Engineer: What surface does this nanobody cover?

Analyst: A mostly helical face, with adjoining loops, of a muconolactone isomerase domain-containing protein from a Chloroflexota bacterium. All structures and binding changes here are computed, and none is confirmed by measurement.

Engineer: The target sequence is: MMLFLVIATPQPARPSDVVVQRRKMWPWAQNILDLGHARSFYGRPGRGMAAVWDVEDNQMLHSYLNQQSEIMPANFQIFPMIDMDVDFVN

The starting nanobody is: QVQLQESGGGLVQAGGSLRLSCAASGNISSDDNFGWYRQAPGKEREFVAGIAEGYGKAADSVKGRFTISRDNAKNTVYLQMNSLKPEDTAVYYCAAFIFRELKEYWGQGTQVTVSS

Modelled complex:
């Protein structure tokens, strides 16, 4: 299990030129949530997405981000994360 | 145009193993995603395991006991279930997300019963 926060910033485009692509994003994201390969997806004000991914390795994340770019080309900022729900030891 | 058929369910004693199969027919590609879900009587359907492009992930409740895999040549997805417990008793469903269609398909389900 590896956690990543990924911030997607799509290429500039007129909103009317990407309506179909925007509509395709949510069924795609919902499938990934259902599969348990992500914990959350959120839309960003303006355009874009933020997601917490829960994947086995870097290659799995790479494959999913390629899928996302096929729907709507984007730049990604990728932040590896750890789960902070365990007790700390002094 | 995609159809999913589960098989391999049945009655097994606690601690035993089963291997479920999900045969997919129709236009399936390697970038389509598959998952296993289960539903016990009186409970909501829950995620069990998912696989995308050969990478599988099992839900925390079955992690270490269940493994998902895919044979692309046969368009078949497997769920290997080890160390089965009575609480694993449920109808197990296969689901596929067909990326080209952005559409989800479901199988009819196969019963798994784990006796104590």

Numbering runs sequentially along each chain, with no antibody scheme. Does the binder mutation F97E weaken binding?

Analyst: Yes, greatly, according to the predictions. Phe97 in CDR3 rests against the target's Pro27, Trp28 and Asn31. With glutamate, no reliable complex emerges, probably because a charge suits this largely nonpolar patch poorly.

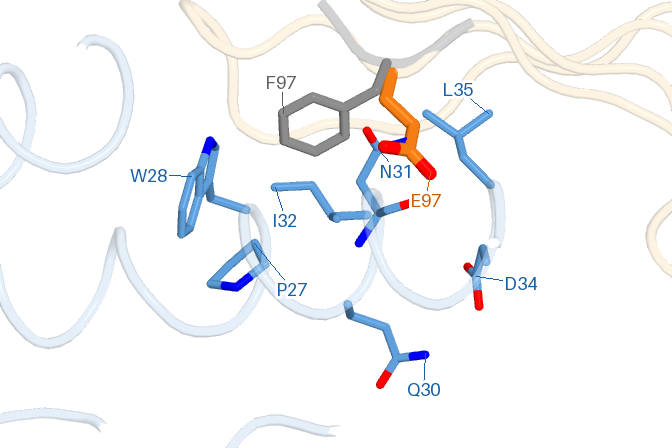
F97E overlaid on the earlier pose near target Pro27, Trp28 and Asn31, with the old side chain gray, the new orange and target residues blue. Only one of the repeated predictions is pictured each time, with dashes for its possible hydrogen bonds; only those that persist from model to model count as bonds in the text.

Engineer: Would F97Y make the binder better?

Analyst: Probably not; it looks far worse. Tyrosine keeps the ring, yet the binder's placement becomes uncertain. Together with glutamate, this suggests the patch disfavors a polar tip.

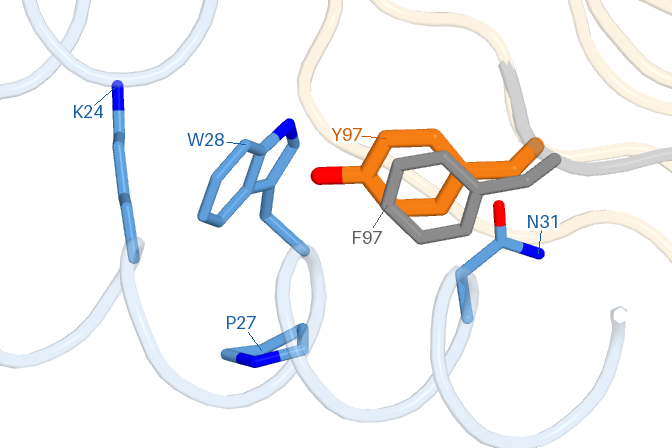
F97Y near target Pro27, Trp28 and Asn31.

Engineer: Does N33V improve binding to the target?

Analyst: No, predicted binding is much worse. Asn33 in CDR1 hydrogen-bonds to the target's Asn31 and touches its Leu35. Valine's side chain cannot make that bond, which may be why no dependable pose appears.

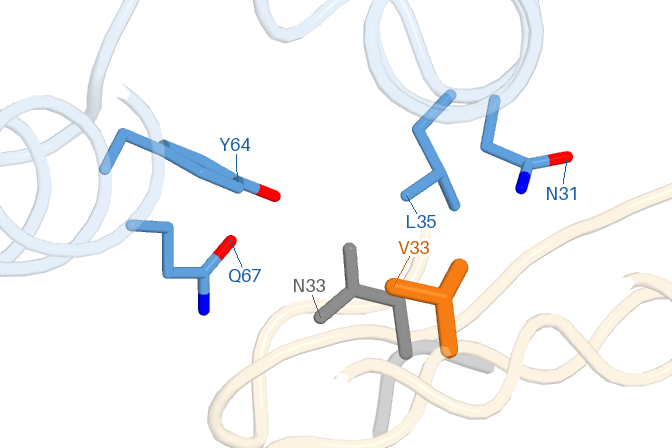
N33V near target Asn31 and Leu35.

Engineer: Do Y55W and L102I together weaken binding?

Analyst: No, they are predicted to strengthen it greatly. In CDR2, Tyr55 lies against the target's Asp57, Gln59 and Met60; the broader tryptophan covers Glu56, Gln59, Met60 and Ser63. In CDR3, Ile102 keeps leucine's contact with target Lys24 and adds Pro27.

The framework gives something up: Tyr37 loses its packing and hydrogen bond with target Asp34, and Phe47 leaves target Gly36. This candidate becomes the current lead, though it cannot tell us which mutation matters more.

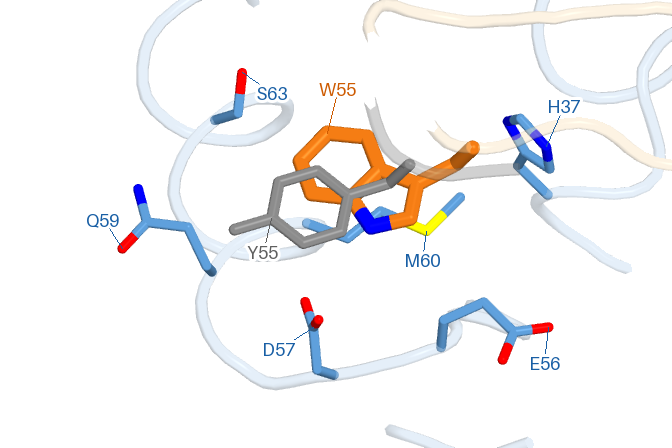
Y55W near target Glu56, Gln59, Met60 and Ser63.

Engineer: Would N33D with G50D make the binder better?

Analyst: Probably not; the pair looks far worse, with no settled binding position. Asn33 loses its side-chain hydrogen-bond donor, while Gly50 in CDR2, which only grazes the target's Leu35, gains bulk and charge. Either could be responsible.

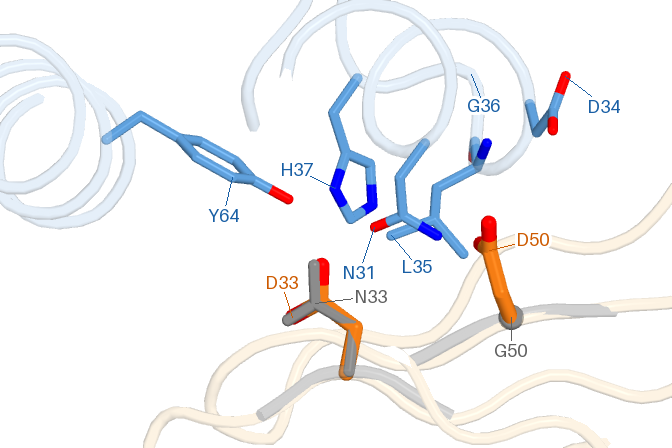
N33D and G50D overlaid on the earlier pose near target Asn31, Asp34 and Leu35.

Engineer: Does W55Y improve binding?

Analyst: No, modelled binding is much worse. Tyrosine hydrogen-bonds to the target's Asp57 and touches Glu56 and Met60, but gives up Gln59 and Ser63. Since Ile102 stays, this isolates a benefit of tryptophan, plausibly its wider coverage.

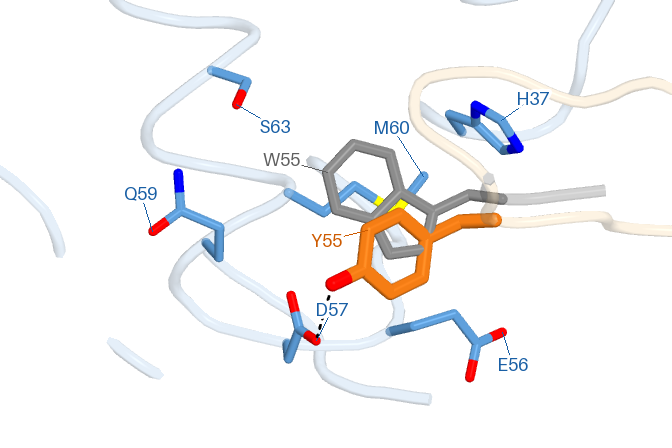
W55Y near target Asp57, Gln59, Met60 and Ser63.

Engineer: Does F34L weaken binding?

Analyst: Yes, it is expected to, by a lot. Phe34 in CDR1 merely brushes the target's Leu35, and leucine makes no lasting contact. The binder's Lys57 also loses its hydrogen bond to the backbone of target Gly36. Direct contacts explain little, so the ring may support the binder's own shape.

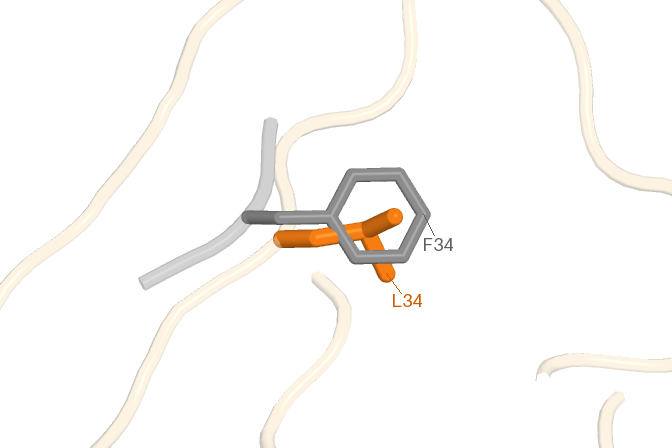
F34L, with no target residue close enough to be drawn.

Engineer: Would A52S with W55Y make the binder better?

Analyst: Probably not; it looks far worse. Ala52 in CDR2 only skims the target's His37 and Tyr64, while serine sits against Tyr64. But Tyr55 reaches just Gln59 and Met60 on the target. W55Y alone already carries a large penalty, so serine's effect is unclear.

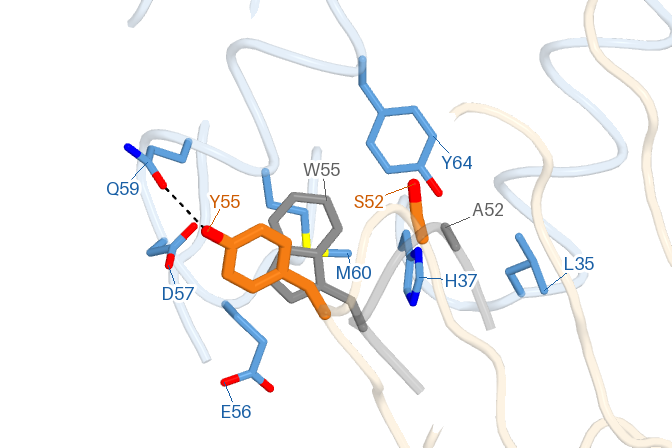
A52S and W55Y near target Gln59, Met60 and Tyr64.

Engineer: Does I102H improve binding?

Analyst: No, the prediction is much worse, and the complex cannot be placed with confidence. Ile102 nestles against the target's Lys24 and Pro27. A flat, polar ring probably fits there less well than a branched hydrocarbon.

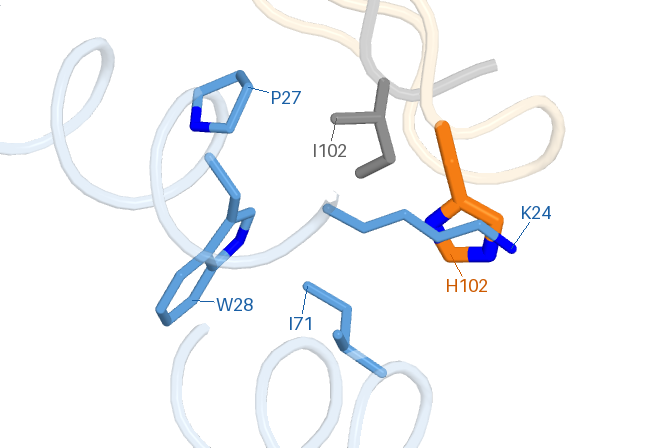
I102H near target Lys24, Pro27 and Ile71.

Engineer: Does K57R weaken binding?

Analyst: No, it strengthens predicted binding. In the current lead, Lys57 of CDR2 touches the target's Gly36 and hydrogen-bonds to its backbone. Arginine keeps that bond, adds one to the backbone of Asp54, packs against that residue and forms salt bridges with Asp54 and Glu56. Its broad, charged tip can engage several oxygens at once, which likely suits this acidic edge.

The binder's Asn33 also gains a hydrogen bond to target Tyr64. The current lead now carries Y55W, L102I and K57R.

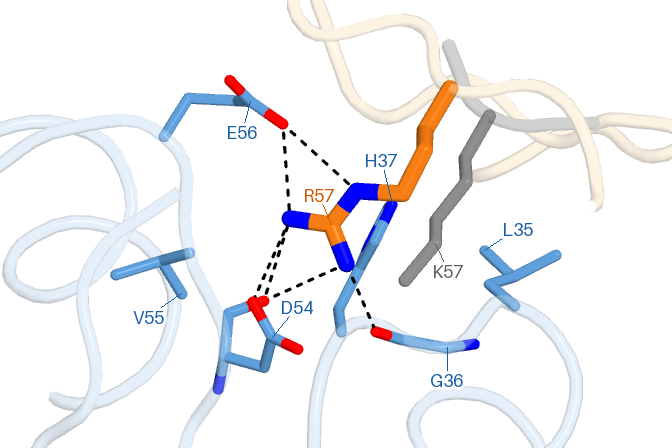
K57R near target Gly36, Asp54 and Glu56.

Engineer: Would N33D with I102F make the binder better?

Analyst: Probably not; it looks far worse, and no trustworthy arrangement forms. Asn33 now bonds to the target's Asn31 and Tyr64, and Ile102 fits among its Lys24, Pro27 and Ile71. Aspartate could upset those bonds or phenylalanine could crowd that spot; the pair doesn't separate them.

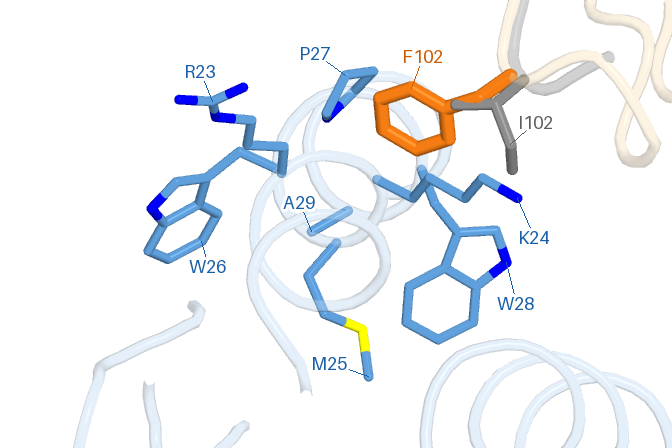
I102F overlaid on the earlier pose near target Lys24, Pro27 and Trp28.

Engineer: Do W55T and I102E improve binding?

Analyst: No, computed binding is much worse, and the pose is unresolved. Threonine is probably too short to span tryptophan's patch, and glutamate puts a charge where isoleucine meets the target's Pro27 and Ile71. Either or both may matter.

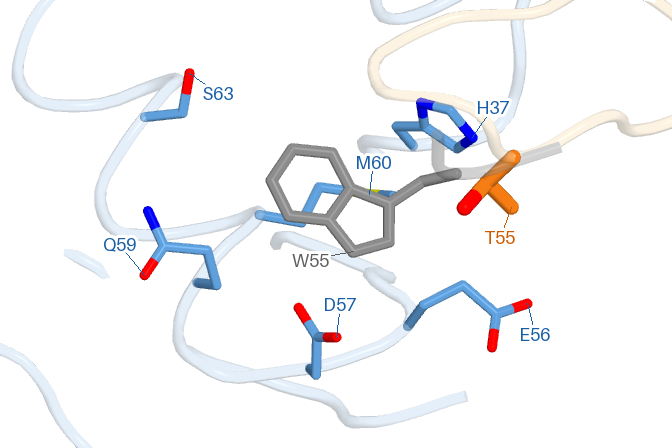
W55T near target Glu56, Gln59, Met60 and Ser63.

Engineer: With Arg57 in place, does W55Y weaken binding?

Analyst: Yes, the predicted loss is large. Both rings hydrogen-bond to the target's Asp57 here, but tyrosine again lets go of Gln59 and Ser63. The binder's Asn33 also loses its bond to target Tyr64. Arginine evidently doesn't compensate for the smaller ring.

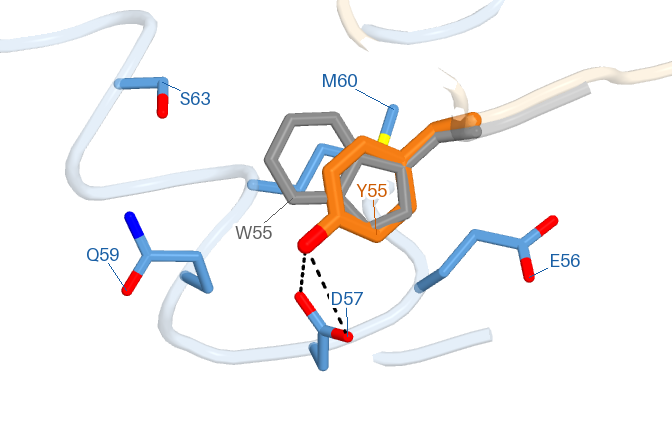
W55Y near target Asp57, Gln59, Met60 and Ser63.

Engineer: Would D31I with R57E make the binder better?

Analyst: Probably not; it looks far worse, with no convincing docked position. Asp31 in CDR1 bonds to the target's Gln67 through its backbone, which isoleucine could in principle preserve. R57E puts a negative charge beside target Asp54 and Glu56. Repulsion is a plausible cause, but neither mutation is tested alone.

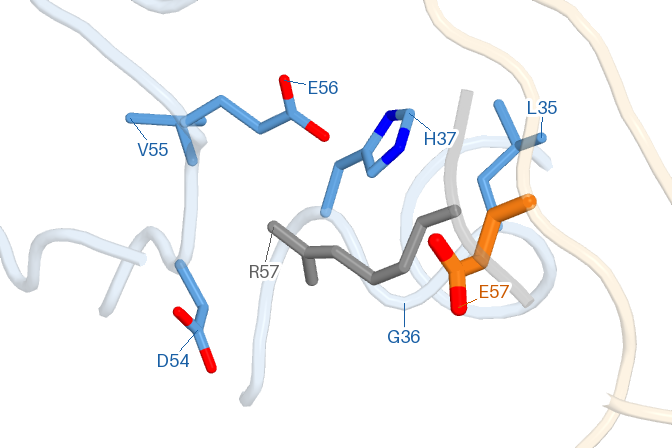
R57E near target Gly36, Asp54 and Glu56.

Engineer: Does W55N improve binding?

Analyst: No, it is predicted to make binding much worse. Asparagine touches only the target's Glu56 and Met60, losing Gln59, Ser63 and the bond to Asp57. The bond from binder Asn33 to target Tyr64 goes too. Again, a smaller side chain seems to cover too little.

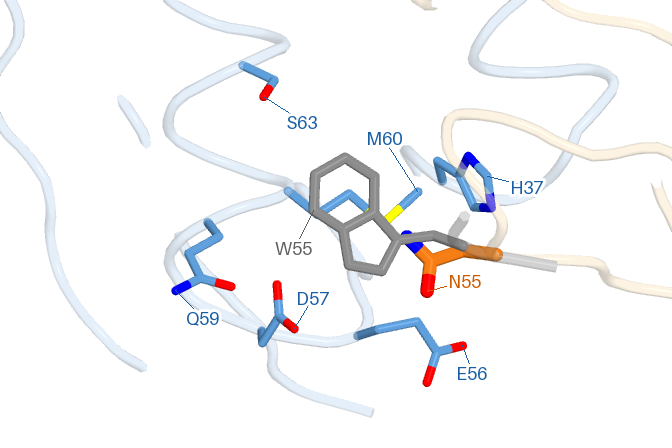
W55N near target Glu56, Gln59, Met60 and Ser63.

Engineer: Does A52P weaken binding?

Analyst: Yes, sharply in the model, which finds no assured pose. Ala52's faint contacts with the target's His37 and Tyr64 don't explain that. Proline restricts the backbone and may distort CDR2, which carries Trp55 and Arg57.

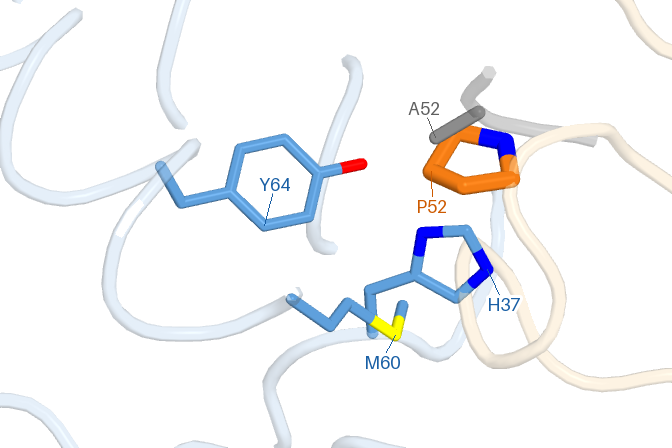
A52P overlaid on the earlier pose near target His37, Met60 and Tyr64.

Engineer: Which design comes out best overall?

Analyst: The one with Y55W, K57R and L102I. It is predicted to bind far better than the start, with a confidently modelled interface.

Its sequence is: QVQLQESGGGLVQAGGSLRLSCAASGNISSDDNFGWYRQAPGKEREFVAGIAEGWGRAADSVKGRFTISRDNAKNTVYLQMNSLKPEDTAVYYCAAFIFREIKEYWGQGTQVTVSS

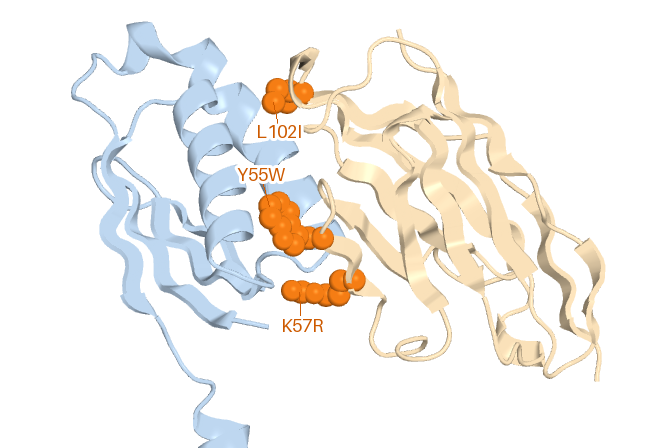
The whole final complex, with the target pale blue, the binder pale orange and side chains that differ from the start as orange spheres.

Engineer: What does this target want from a binder?

Analyst: In CDR2, the predictions favor a broad tryptophan at 55, lying over the target's Glu56, Gln59, Met60 and Ser63, and arginine at 57, pairing with its Asp54 and Glu56. In CDR1, they favor asparagine at 33, bonding to target Asn31 and Tyr64.

In CDR3, they favor nonpolar side chains: phenylalanine at 97 against target Pro27 and Trp28, and isoleucine at 102 against Lys24, Pro27 and Ile71, though its advantage over leucine is never isolated. The binder's Phe99 and Phe47 also pack against the target but remain untested.

The predictions argue against smaller side chains at 55, polar groups at 97 or 102, valine at 33 and, less directly, an acid at 57. They also favor keeping the binder's Phe34 and avoiding proline at 52, even though both positions make little contact with the target.